User: The target is 4a-hydroxytetrahydrobiopterin dehydratase from Leptospira.

Target sequence: MGSAPRLLSVEELRKELPQFWVIVNNMNEPKIQRIYNLKKYADCVSLVSDLGKLADEMDHHPEILLTYGSVKVEIFTHSLNGISNFDLEYAKSADRLFELNF

Starting minibinder: EVELEFEFNVGGETYIMFLRIDESTSKDEALFRVEYILEQVEAILELAEEDDYEAREKVEKAIEELERLIREIESQ

Model: All structures and binding changes here come from a model's assessment of each variant's interface, not from measurement.

User: What does I37->L do in the binder's first helix?

Model: Predicted affinity is about the same, so the starting design remains the template. I37 only grazes target Q19, and leucine finds no lasting contact. Binder Y36 also loses its hydrogen bond to the target's F20 backbone, apparently at little cost.

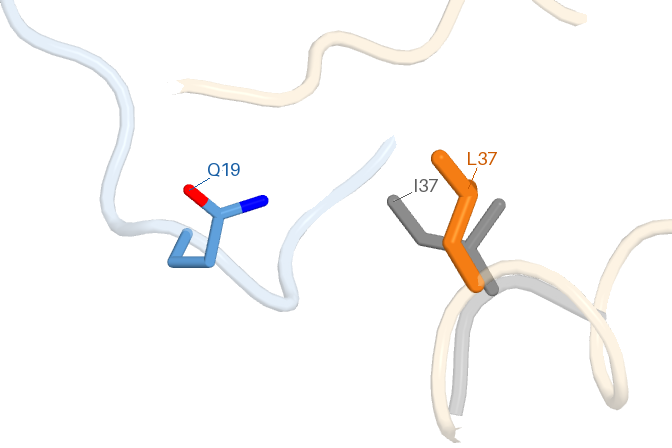
I37->L beside target Q19, with the old side chain gray, the new one orange and the target blue. Throughout, dashed lines are the polar contacts of just the one model drawn; the text follows the consensus of the predictions, so the two can differ.

User: What about I16->E with M17->F, in the second strand?

Model: This mutant shows a large predicted loss. In the template, I16 packs against target I23 and pairs with its backbone, while M17 rests on target V22. The mutant cannot be placed reliably. Burying a charge at 16 or crowding 17 could each be responsible.

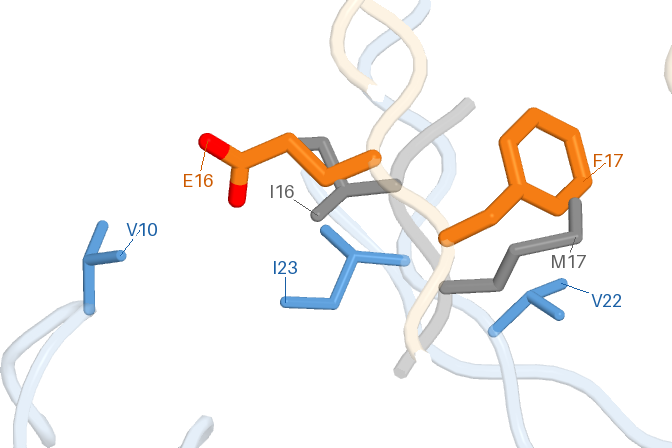
I16->E and M17->F with target V10, V22 and I23.

User: And I16->P alone?

Model: It is predicted to weaken binding greatly, and no dependable binding mode emerges. Proline lacks an amide hydrogen and fits strands poorly, so it probably disrupts the backbone pairing with target I23.

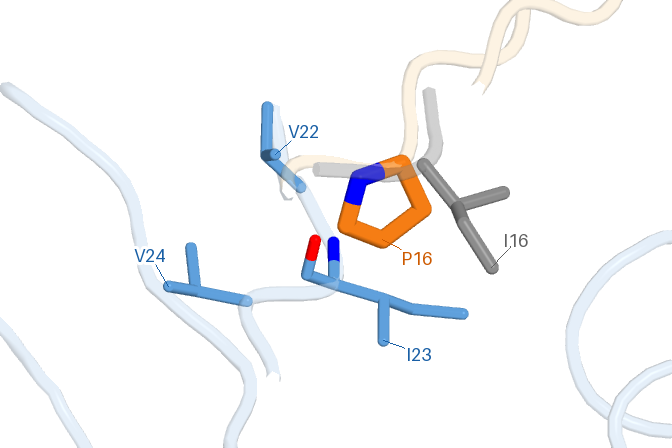
I16->P laid onto the earlier design's pose, with target V22, I23 and V24.

User: Further along that strand, what does R20->Q do?

Model: Predicted affinity is lower. R20 hydrogen-bonds to the backbones of target R14 and L17 and makes a backbone bond to target Q19. Glutamine keeps only the R14 bond, and binder F18 loses contact with target L13. A long, positive side chain may better suit the carbonyls where this target helix ends.

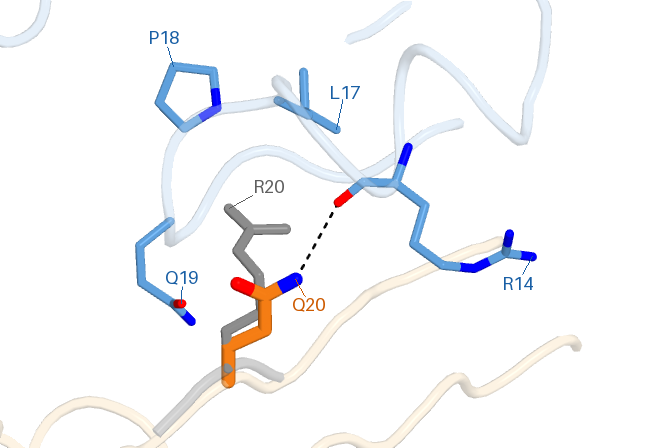
R20->Q with target R14, L17, P18 and Q19.

User: How does E13->D with R33->H fare?

Model: The predicted loss is large. Strand residue 13 leaves target V24 and N26 for M27, while helix residue 33 keeps target F20 but loses Q19. The binder shifts, bringing its L19 and E29 onto target F20 and its F32 onto target I35. Its Y15 leaves target V24, and backbone pairing with target I23 and N25 breaks. That lost pairing probably matters, though neither substitution can be blamed alone.

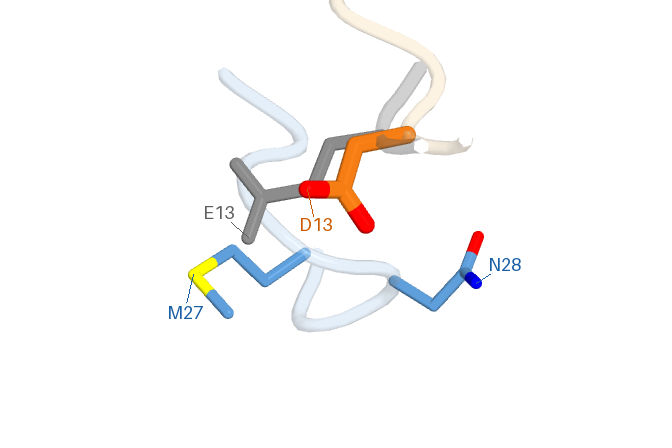
E13->D with target M27 and N28, the old binder laid onto the new pose.

User: What about L19->F in the second strand with I37->V in the helix?

Model: The pair is predicted to weaken binding. Both positions merely brush target Q19, before and after. However, hydrogen bonds from binder F18 to target Q19 and from binder Y36 to target F20 disappear, suggesting an indirect effect through the binder's own packing.

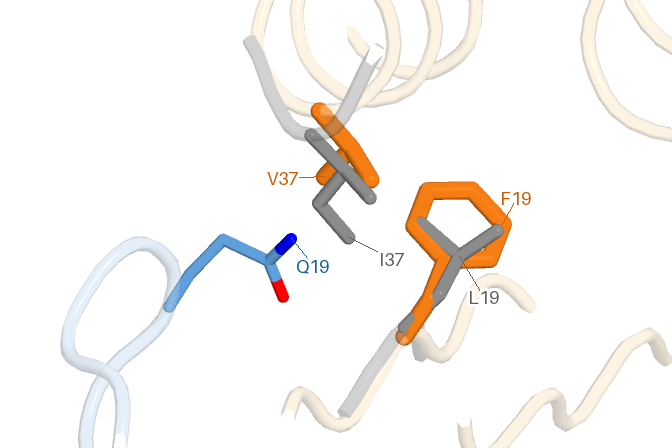
L19->F and I37->V near target Q19.

User: What happens with E13->K?

Model: Predicted affinity is higher, and this mutant becomes the template. Lysine lies against target V24 and N26 as glutamate does, but without the hydrogen bond to N26. The contacts do not explain the gain; the charge reversal or longer aliphatic stem may help.

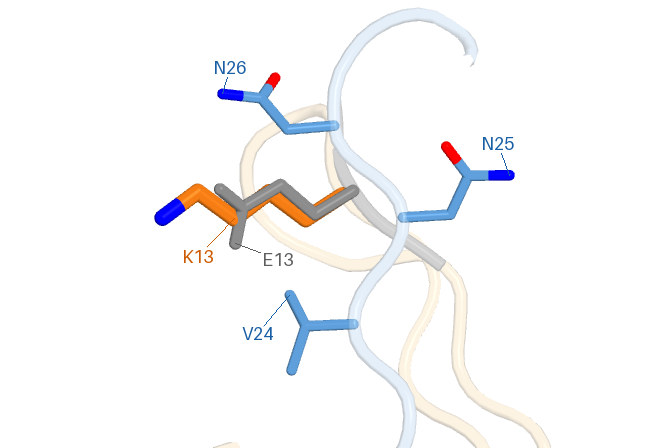
E13->K with target V24, N25 and N26.

User: And E5->Q with T14->W?

Model: Together they give a predicted loss. In the binder's first strand, the E5 salt bridge to target R14 becomes a plain hydrogen bond. W14 keeps threonine's backbone pairing with target N25. Losing the charge pair is a plausible cause, but tryptophan's bulk may contribute.

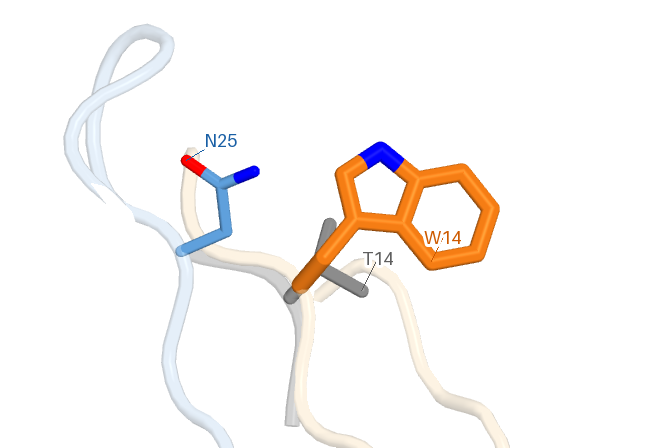
T14->W beside target N25.

User: What do D28->E and E60->K do?

Model: Predicted binding is essentially unchanged, so the template stays. These positions, in the first and second helices, make no persistent target contact before or after.

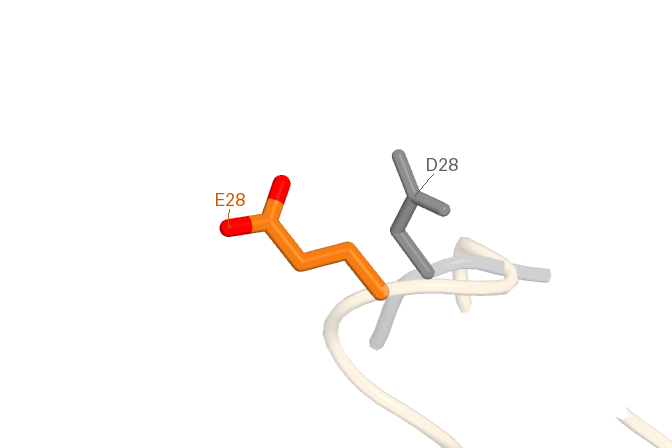
D28->E, with no target residue close enough to draw.

User: How about T14->L with Y36->H?

Model: Predicted affinity holds level, and neither is kept. L14 still pairs with the backbone of target N25. H36 stays against target F20 but drops tyrosine's hydrogen bonds to the backbones of target F20 and I35. Binder Q40 gains a bond to the F20 backbone, which may compensate.

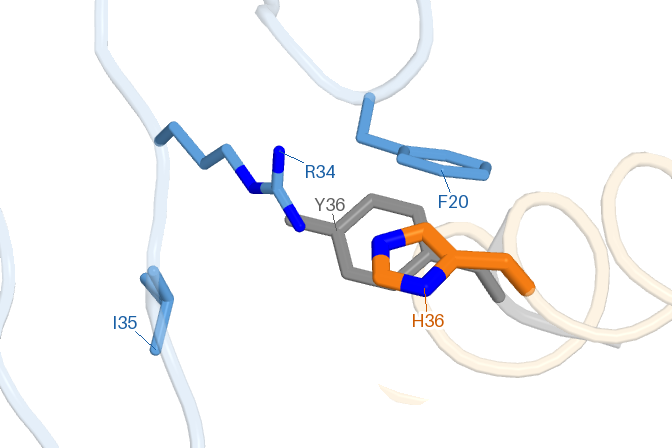
Y36->H with target F20, R34 and I35.

User: What does E39->S do in the first helix?

Model: It makes little predicted difference and is not retained. E39 only skims target N37, so the shorter serine gives up very little in losing that contact.

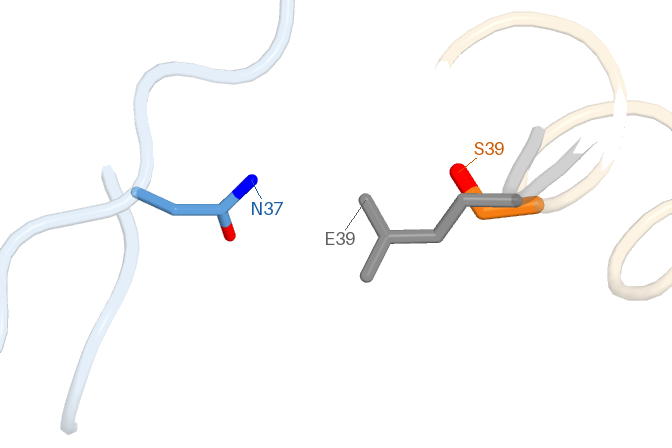
E39->S near target N37.

User: And E39->H?

Model: The prediction is again neutral, leaving the template as it is. Histidine has no stable contact with the target, and binder Y36 loses its bond to the target's F20 backbone without evident penalty.

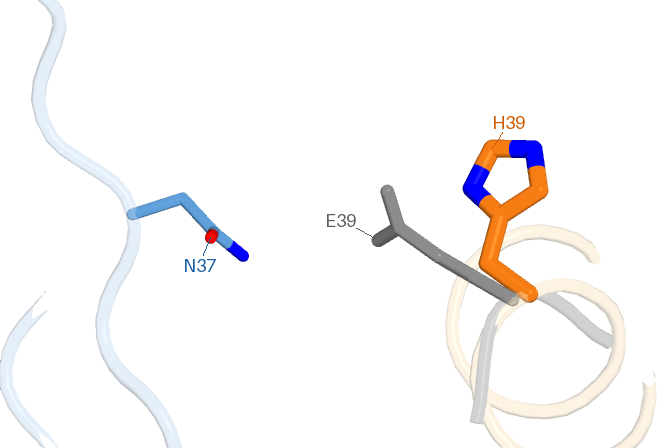
E39->H near target N37.

User: What about F18->Y in the second strand?

Model: Predicted affinity hardly moves, so F18 stays. Both rings nestle against target R14, L17 and I23, suggesting room for the hydroxyl. Y18 adds a backbone hydrogen bond to target Q19, though phenylalanine also makes it in the starting design.

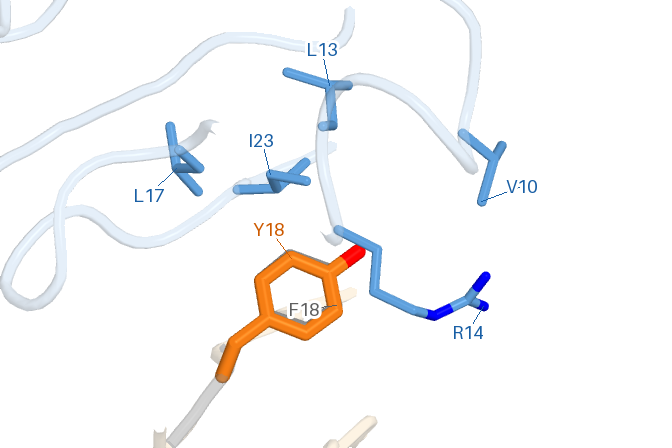
F18->Y with target V10, L13, R14, L17 and I23.

User: How does I16->Y fare?

Model: Predicted affinity is far lower. Tyrosine keeps both the packing and the backbone bond with target I23 and even reaches target V10, so the contacts alone do not account for it. The site may need a compact, strand-favoring side chain such as isoleucine.

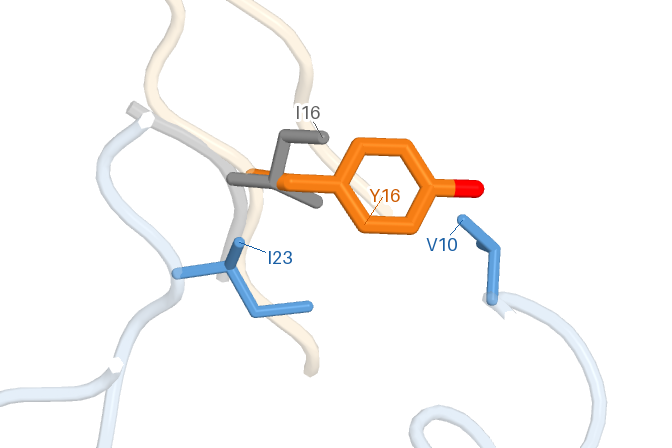
I16->Y with target V10 and I23.

User: What happens with F32->A in the first helix?

Model: It is predicted to strengthen binding, and A32 joins K13 in the template. F32 presses against target F20, whereas alanine scarcely reaches it. Removing the ring may let F20 settle more comfortably against the rest of the helix, although no new contact confirms this.

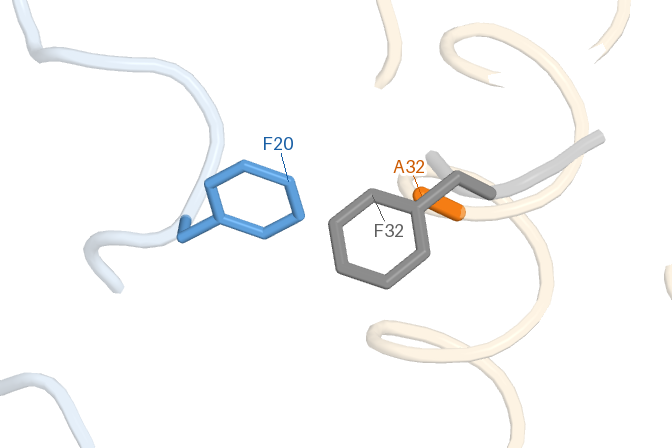
F32->A beside target F20.

User: And G11->R?

Model: There is no appreciable predicted change, and glycine stays. Neither residue engages the target consistently from this loop.

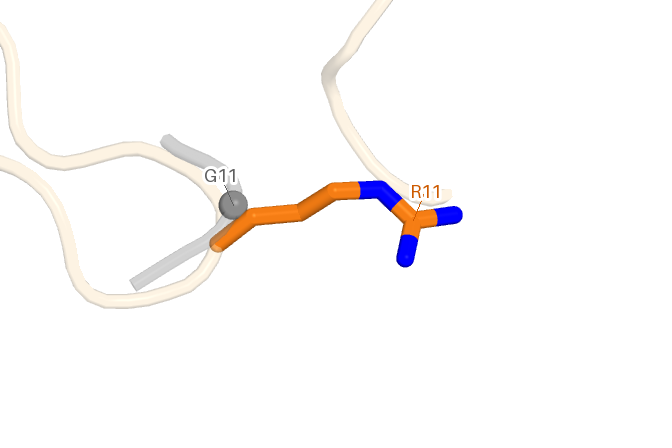
G11->R, with no target residue near enough to show.

User: What about D28->E with I37->Y?

Model: This mutant brings a predicted gain, and both substitutions enter the template. Where I37 only grazes target Q19, Y37 packs against target F20 and hydrogen-bonds to its backbone. Binder R20 gains packing with target Q19, and binder Y36 with target I35. Position 28 still has no lasting contact. Tyrosine's reach and hydroxyl are the likelier cause, though no mutant isolates that substitution.

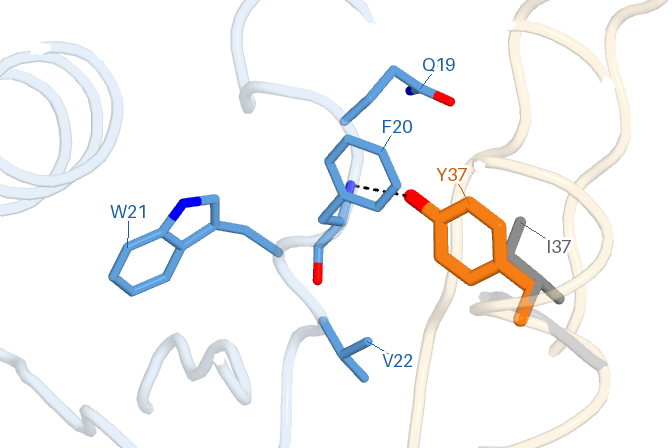
I37->Y with target Q19, F20, W21 and V22.

User: What does R20->K do?

Model: Predicted binding is comparable, so arginine stays. Lysine keeps the hydrogen bonds with target R14 and Q19, while losing the L17 bond and Q19 packing. Since glutamine fares worse here on an earlier template, positive charge may matter more than arginine's full set of contacts.

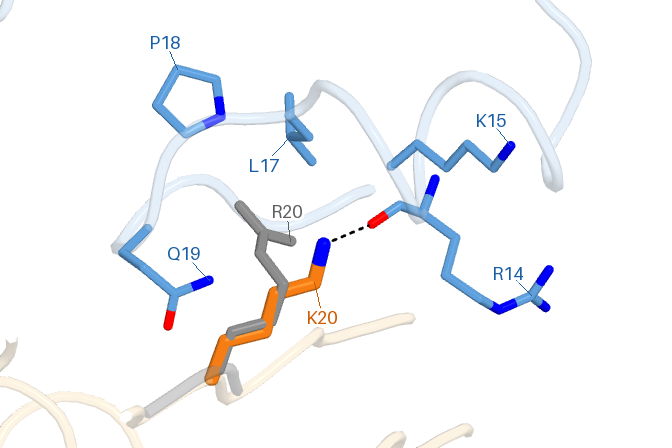
R20->K with target R14, K15, L17, P18 and Q19.

User: How about T14->S with M17->Y?

Model: Predicted affinity falls sharply. S14 still pairs with target N25 and Y17 still rests on target V22, but binder F18 loses its backbone bond to target Q19. Both mutants with an aromatic residue at 17 fare badly, which suggests crowding, though each carries a second substitution.

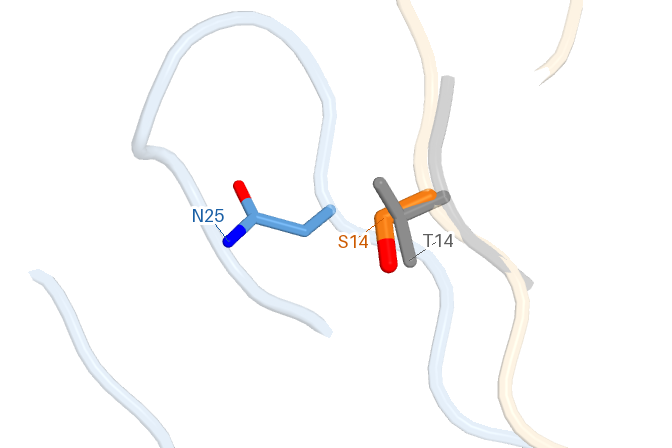
T14->S beside target N25.

User: Which design is best overall?

Model: The template carrying E13->K, D28->E, F32->A and I37->Y has far higher predicted affinity than the start, with a confidently modelled interface.

Its sequence is: EVELEFEFNVGGKTYIMFLRIDESTSKEEALARVEYYLEQVEAILELAEEDDYEAREKVEKAIEELERLIREIESQ

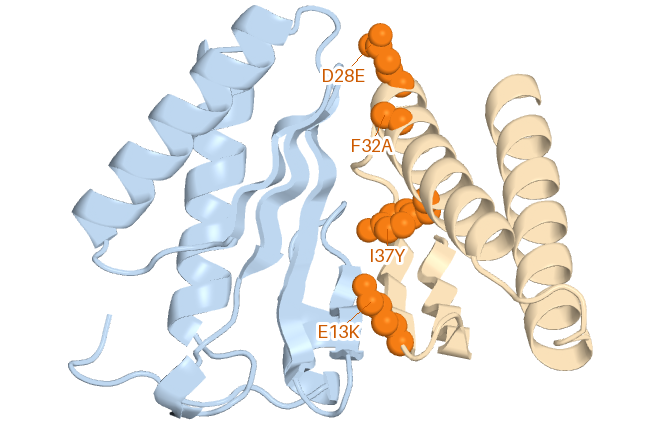
The final complex, with the target pale blue, the binder pale orange and side chains that differ from the start as orange spheres.

User: What does this target want from a binder?

Model: The predictions favor a strand whose backbone pairs with target N25 and I23 through binder positions 14 and 16. Along it, they favor lysine at 13, isoleucine at 16, and phenylalanine or tyrosine at 18 against target R14, L17 and I23. Binder Y15 and M17 cover target V24 and V22. Position 20 suits a long, positive side chain, and an acid at 5 is probably worth keeping opposite target R14.

On the binder's helix, the predictions favor surrounding target F20 with R33, Y36 and Y37, with a small residue at 32. Binder positions 11, 28, 39 and 60 appear tolerant. The predictions argue against proline or tyrosine at 16 and glutamine at 20. Less certainly, because the evidence comes from paired substitutions, they also disfavor a charge at 16, aromatic rings at 17, and changes that pull the paired strands apart.